Mutating an antibody Fv against a bacterial BON domain-containing protein

A histidine on one helix of the target, a bacterial BON domain-containing protein, stood out in the starting model, where four heavy-chain residues of the antibody Fv met it. The rest of the site included two tryptophans, several leucines and arginines, and stretches of accessible backbone.

Target sequence: MTTYPCCYEVRLDGRLDERWAGWFDGMTVTTDGDGTTTLRGPLVDQAALHGLLRRVHDLGLALVSVTRLDPGH

Starting design: VH: EVQLVESGGGLVQPGGSLKLSCAASGFTISSYNINWVRQAPGKGLEWVARIQIDTLFDDTYYADSVKDRFTISRDDSKNTAYLQMNNLKTEDTAVYYCAREDKDYPQSLDYWGQGTLVTVSS VL: QTVVTQEPSLTVSPGGTVTLTCGSSTGVGAPGQAANWVQQKPGQAPRGLIGSTDIRLSGTPARFSGSLLGGKAALTLSGVQPEDEAEYYCLLSVPPTFVFGGGTKLTVL

Predicted starting complex, target first:
């Protein structure tokens, strides 16, 4: 009787330092060597995904991609 | 080198309109978030408006004091940002600066223009 | 509504060390809030000094450093020069917007 929410990967063009990690509660923030940032973690539903994308937008970083990961296929 | 040059300031009566320009050189304006900041004579700095490079939602934001009267925009083909100011009030009298946000560290204003003076008086 | 508070004025001797502070009603270390520091010398346009609380922006001398101290943002000037006499504004990032402090007038005597 358990349904697990999907894990997402969101890539941004720009650098976020660890101070911003709290802005994305529940997401792991990794700054890549190419000047991009990767957010990764679980989002319980579409409303949570849209809330995360709003938070990205509010910072003003360009969105590169949104990829749904586990538990699909 | 990075430069921002404001223009379009002047003397206007209350209720009037002006359009300010912020011409960018040394960088492509469409790749950066741009802000307008103003400074009333003898006073501190006040943030006015912001335009972002990504438009998933709304791409513009305003201080409460100017909402519904001011509109920030840009023309990428002219490498220029604009501030349309309508229904001007005497409290809008200020030097208006445009400033660029750093690309790597968002919401960090790295380069500023020299400003353009707007005077609103009868 | 976020309010940003700075010392109205401070004085330092040449070669001395001074720390300017920036407090906010919601706490500078709150999630999504970062401090920026802007310098404005008399009669001149503002210039960005520090972004993201502790990142020196292009052209900022090494004697300027940013940090968090006791729930406030801090700008520390070590080895102050006469040309550092200016007004220093704290600009708090409150995404998607910004809030300026009232500025600190630094006098070098």
């Amino acid at each position: 009787m358990t349904t697990y929410p999907c894990c997402y990967e969101v890539r941004l063009d720009g650098r976020l330092d660890e101070r911003w990690a709290g802005w994305f509660d529940g997401m792991t923030v990794t700054t890549d060597g190419d000047g991009t940032t990767t957010l990764r973690g679980p989002l319980v539903d579409q409303a949570a995904l849209h809330g995360l994308l709003r938070r990205v937008h509010d910072l003003g970083l360009a969105l590169v991609s949104v990829t749904r990961l586990d538990p699909g296929h | 080198e990075v430069q921002l040059v404001e223009s379009g300031g002047g003397l206007v009566q209350p209720g009037g309109s002006l359009k300010l320009s912020c011409a960018a050189s040394g960088f492509t304006i469409s790749s950066y978030n741009i802000n307008w900041v103003r400074q009333a004579p003898g006073k501190g700095l006040e943030w006015v408006a912001r335009i972002q490079i990504d438009t998933l939602f709304d791409d513009t934001y305003y201080a409460d004091s100017v909402k519904d009267r001011f509109t920030i925009s840009r023309d990428d083909s002219k490498n220029t940002a604009y501030l349309q100011m309508n229904n001007l009030k005497t409290e809008d009298t200020a030097v208006y600066y445009c400033a660029r946000e750093d690309k790597d560290y968002p919401q960090s204003l790295d380069y500023w223009g020299q400003g353009t003076l707007v005077t609103v008086s009868s | 509504q976020t309010v940003v508070t700075q010392e109205p004025s401070l004085t330092v001797s040449p070669g001395g060390t001074v720390t300017l502070t920036c407090g906010s009603s919601t706490g500078v270390g709150a999630p999504g809030q970062a401090a920026n520091w802007v310098q404005q010398k008399p009669g001149q346009a503002p210039r960005g000094l520090i972004g993201s609380t502790d990142i020196r922006l292009s052209g900022t001398p090494a004697r300027f450093s940013g940090s968090l101290l006791g729930g406030k943002a801090a700008l520390t000037l070590s080895g102050v020069q006469p040309e550092d006499e200016a007004e220093y504004y704290c600009l708090l990032s409150v995404p998607p917007t910004f809030v300026f402090g009232g500025g600190t007038k630094l006098t070098v005597l």

Structures and outcomes alike were computed rather than measured, with the effect of each mutation inferred from a predicted complex. HC and LC mark the binder's heavy and light chains, and numbering runs sequentially along each chain rather than following an antibody scheme. Each variant was made from and compared with the working design, the best found up to that point.

Variant 1. Applied to the starting design, LC P95→H was predicted to be neutral for binding. In CDR-L3, histidine kept the proline's packing against target W23, D58 and L59 and added a hydrogen bond to the D58 backbone. HC Q107 also reached that backbone, while HC R50 let go of it, suggesting an even exchange. Proline stayed.

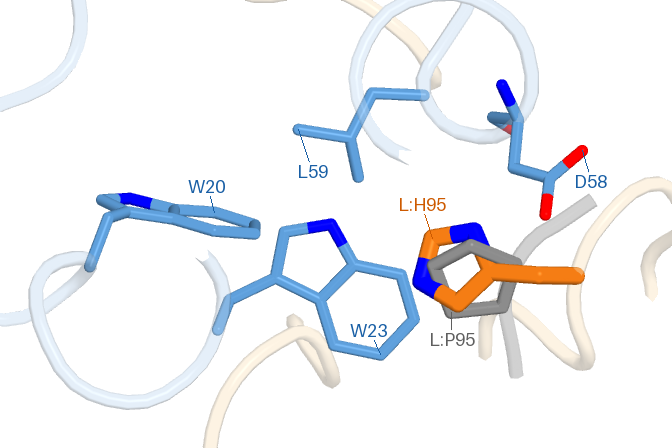
LC P95→H beside target W23, D58 and L59, with the old side chain gray, the new one orange and target residues blue. The close-ups each come from a single predicted structure, whose polar contacts are dashed; a bond that most other predictions lack is treated as absent in the text.

Variant 2. Following HC D104→A, the target was expected to be bound about as well as by the working design. Alanine at this CDR-H3 position still lay against target R15 and kept the backbone-to-backbone hydrogen bond with it, which needs no carboxylate. The mutation was not adopted.

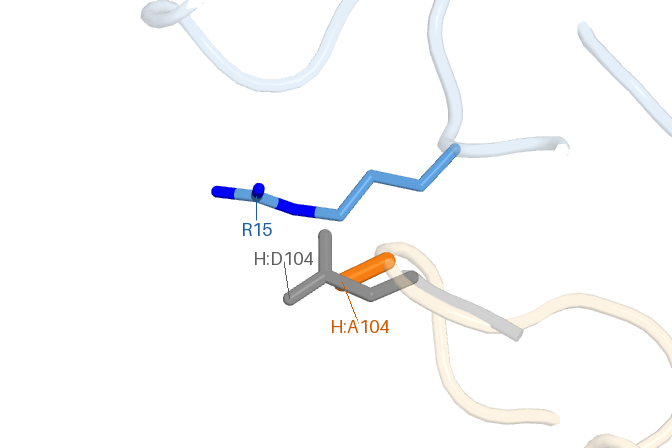
HC D104→A beside target R15.

Variant 3. The bottom line on HC P106→L was that predicted binding was essentially unaffected. The CDR-H3 proline had rested on target L16 and L61, whereas leucine found no lasting partner, and the backbone bond between HC D104 and target R15 disappeared. New contacts with target D13, including a salt bridge from HC K103 and a backbone-directed hydrogen bond from HC Y105, may have compensated. Proline was retained.

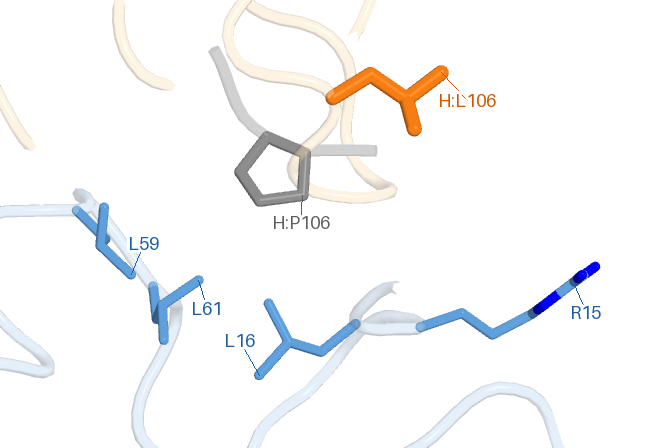
HC P106→L with target R15, L16, L59 and L61.

Variant 4. With LC P96→Y applied, predicted binding was reduced. This CDR-L3 proline had sat against target D58. The variant could not be placed reliably on the target, so no new contacts could be read. A bulky ring may fit poorly in a turn shaped by consecutive prolines. The mutation was dropped.

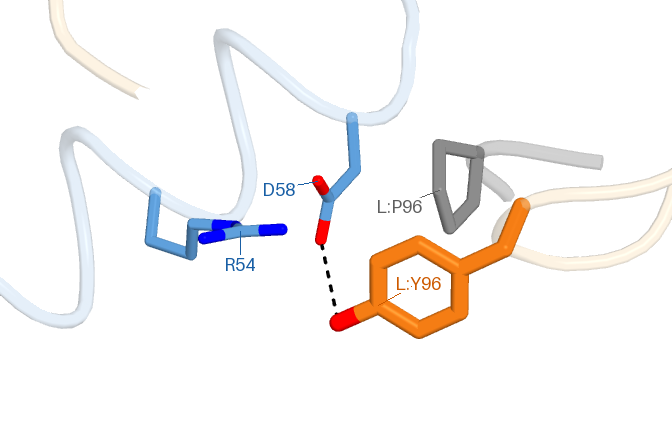
LC P96→Y with target R54 and D58.

Variant 5. Next came HC I53→F, which was predicted to help binding greatly. The CDR-H2 isoleucine had only grazed target G60 and A62, while phenylalanine packed against A62. The longer, flat side chain probably closed a gap over these small loop residues. Elsewhere, HC D54 gained a hydrogen bond to target H57 and LC S52 lost its bond to target R19. This became the working design.

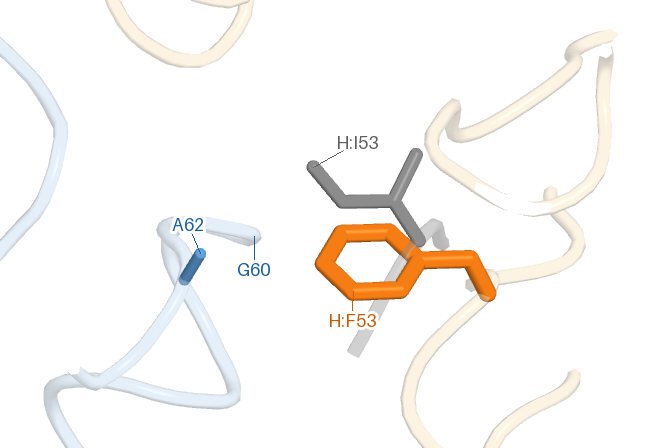
HC I53→F beside target G60 and A62.

Variant 6. Applied to the new working design, HC F57→Y was predicted to be detrimental to binding. In CDR-H2, phenylalanine had covered L53, R54 and H57 on the target helix. Tyrosine kept the last two but lost the leucine, and HC D54 lost its hydrogen bond to target H57. The added hydroxyl was plausibly a poor match for the nonpolar end of this patch. Phenylalanine stayed.

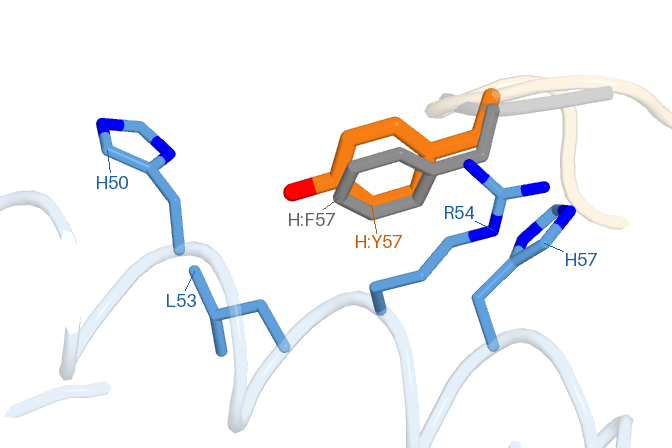
HC F57→Y with target H50, L53, R54 and H57.

Variant 7. Following HC R50→E, the target was expected to be bound far worse than by the working design. The CDR-H2 arginine had donated hydrogen bonds to the backbone of target D58 and L59, at the end of a helix. Glutamate cannot donate to those carbonyls and might be repelled by the D58 side chain, though no dependable model of the complex emerged to check this. Arginine was retained.

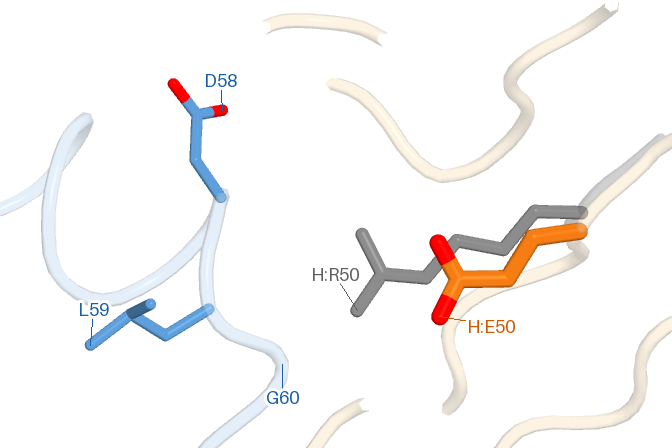
HC R50→E, with the variant laid onto the earlier design's pose, beside target D58, L59 and G60.

Variant 8. For HC D58→K, the bottom line was little change in predicted binding. This CDR-H2 residue bonded to target H57 through its own backbone both before and after, which probably explains why reversing the charge was tolerated. HC Q52 lost a hydrogen bond to the same histidine at no evident cost. The working design stood.

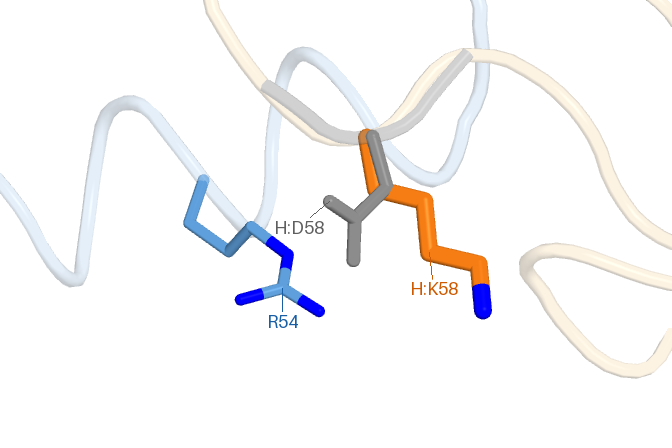
HC D58→K near target R54.

Variant 9. With LC A34→Q applied, modelled binding was enhanced. Glutamine in CDR-L1 preserved the alanine's contact with target W20, and its longer, polar side chain reached target R19 for a hydrogen bond. LC P31 also settled against target W20 and W23, and LC S52 recovered its backbone bond to R19, so the benefit may have been spread across this helix. The mutation was carried forward alongside HC F53.

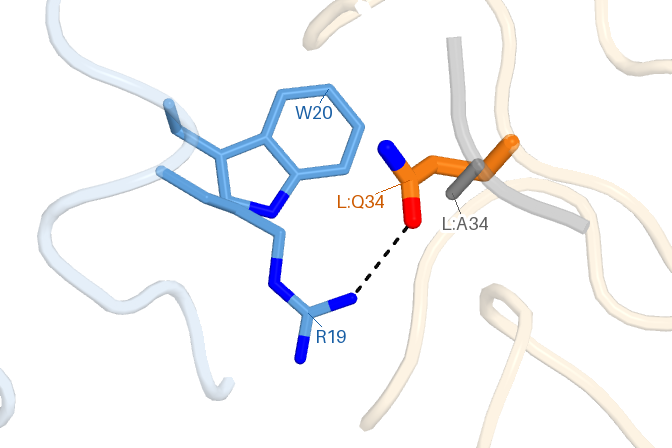
LC A34→Q beside target R19 and W20.

Variant 10. Next came HC Y105→K, which was predicted to hurt binding severely. The CDR-H3 tyrosine had lain against target R15, but lysine held no stable contact. An aromatic face suits arginine, whereas a second positive charge would likely repel it. HC Q52 and D54 also lost contacts with target H57, and new ones from HC T55 and K103 apparently fell short of replacing what was lost. Tyrosine stayed.

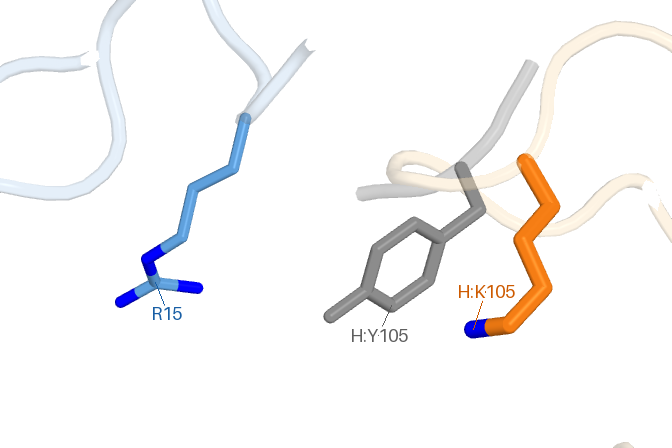
HC Y105→K beside target R15.

Variant 11. Applied to the working design, LC P31→V was predicted to be detrimental to binding. The CDR-L1 proline had nestled among target R19, W20, G22 and W23, of which valine touched only W23. Since both residues are nonpolar, the proline's compact ring or its restraint on the loop probably mattered. The mutation was discarded.

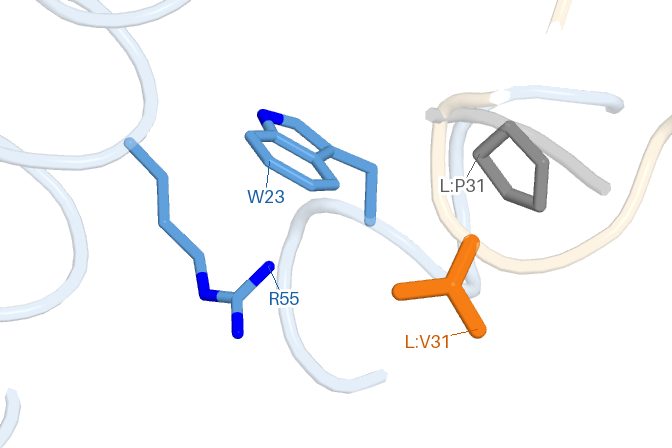
LC P31→V, with the old binder laid onto the new pose, near target W23 and R55.

Variant 12. Following HC D54→N, the target was expected to be bound about as well as before. Aspartate in CDR-H2 had touched and hydrogen-bonded to target H57. Asparagine, whose amide can donate a hydrogen bond, turned to the backbone of target L61 instead. One polar contact seemed to stand in for the other, and aspartate was kept.

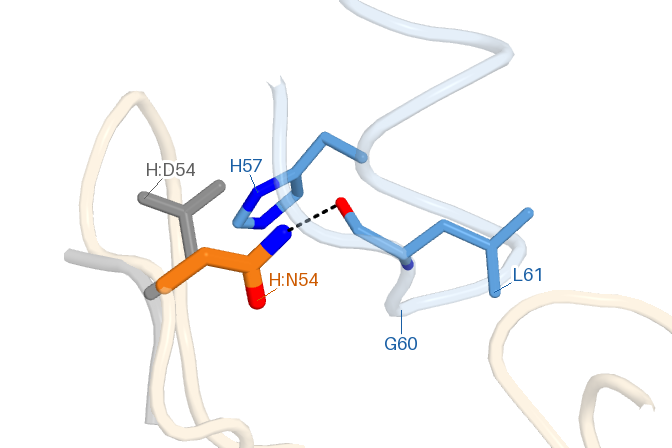
HC D54→N with target H57, G60 and L61.

Variant 13. The bottom line on LC D54→E was poorer predicted binding. The CDR-L2 aspartate had formed a salt bridge with target R19, which glutamate scarcely contacted. With the charge unchanged, the extra methylene presumably carried the carboxylate out of position. Aspartate stayed.

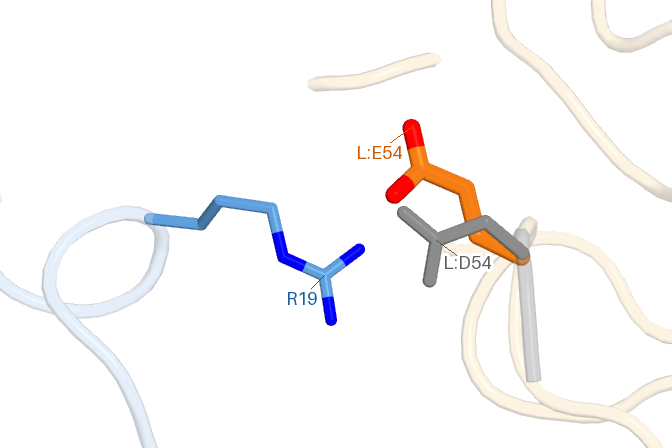
LC D54→E beside target R19.

Variant 14. With LC S52→K applied, computed binding was sharply reduced. Lysine in CDR-L2 kept the serine's backbone bond to target R19 and added a hydrogen bond to the target R15 backbone, plus packing on W20. Meanwhile, HC P106 came away from target L16 and W20. The contacts do not readily explain so large a drop, although crowding or positive charge near two arginines may have contributed. Serine was retained.

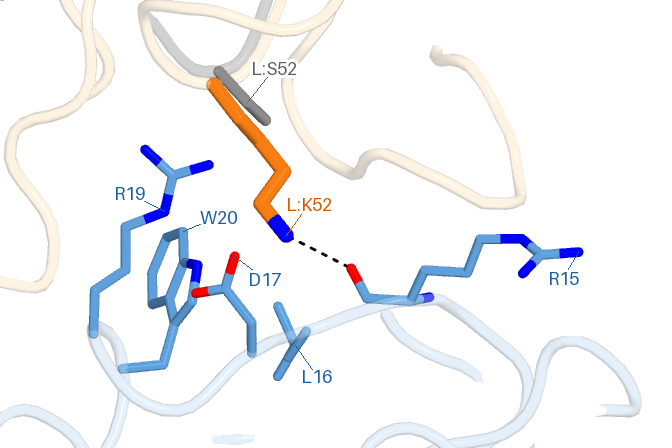
LC S52→K with target R15, L16, D17, R19 and W20.

Variant 15. Next came HC D104→Y, which was predicted to help binding. By this stage the aspartate had a salt bridge with target R15. Tyrosine gave that up, kept the backbone bond and packing with R15, and extended over target G14 and G35, while HC P106 gained contact with target L59. Since alanine had been neutral here in the starting design, the gain likely came from the ring covering the glycines rather than from removing the charge. This became the working design.

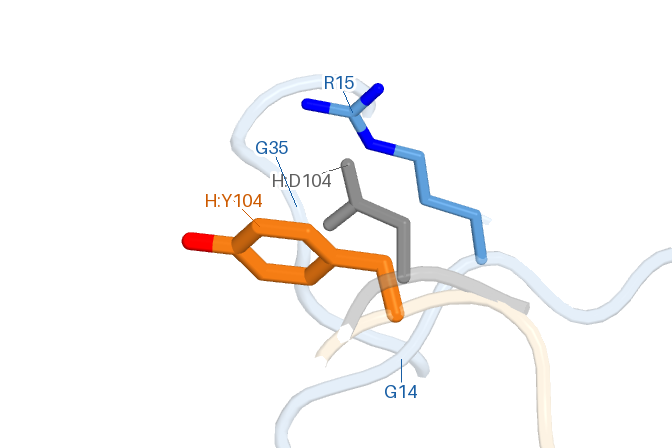
HC D104→Y with target G14, R15 and G35.

Variant 16. Following HC Q52→N, the target was expected to be bound about as well as by the working design. The shorter amide in CDR-H2 still lay against target H57 and bonded to both its side chain and backbone, so either length appeared to serve. Added contacts from HC F53 and Y61 brought no clear benefit, and glutamine stayed.

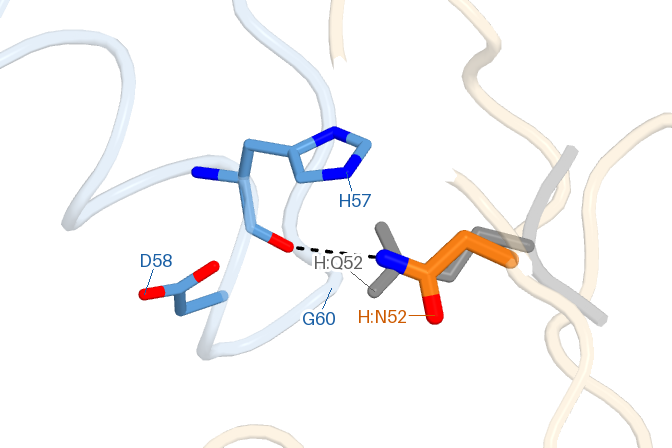
HC Q52→N with target H57, D58 and G60.

The best design overall was variant 15, carrying HC I53→F, LC A34→Q and HC D104→Y. It was predicted to bind far better than the starting design, and its interface was modelled with confidence.

Final design: VH: EVQLVESGGGLVQPGGSLKLSCAASGFTISSYNINWVRQAPGKGLEWVARIQFDTLFDDTYYADSVKDRFTISRDDSKNTAYLQMNNLKTEDTAVYYCAREDKYYPQSLDYWGQGTLVTVSS VL: QTVVTQEPSLTVSPGGTVTLTCGSSTGVGAPGQQANWVQQKPGQAPRGLIGSTDIRLSGTPARFSGSLLGGKAALTLSGVQPEDEAEYYCLLSVPPTFVFGGGTKLTVL

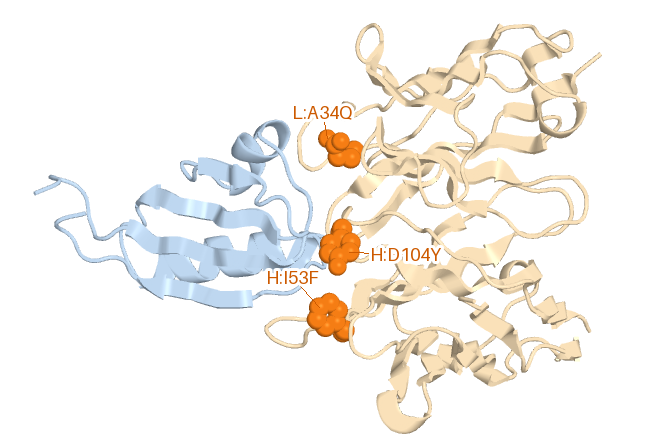
The whole final complex, with the target pale blue, the binder pale orange and the side chains that differ from the start as orange spheres.

For this target, the predictions favored aromatic rings over the small residues of its loops, with HC F53 on target A62 and HC Y104 on G14 and G35, plus HC Y105 against R15. Around target H57, they favored a nonpolar ring at HC 57 and accepted either amide at HC 52. The neighboring backbone, from target D58 to G60, was held by hydrogen bonds from HC R50 and the unvaried HC N33. On the helix bearing target R19, W20 and W23, the preferred partners were proline at LC 31, glutamine at LC 34, a small serine at LC 52 and the shorter acid, aspartate, at LC 54.

The substitutions tried at HC 54, HC 58, HC 106 and LC 95 were tolerated without gain. The predictions argued most strongly against an acid at HC 50 and lysine at HC 105 or LC 52, each near a target residue of like charge. They also disfavored valine at LC 31, tyrosine at LC 96, and even an extra hydroxyl at HC 57 or an extra methylene at LC 54.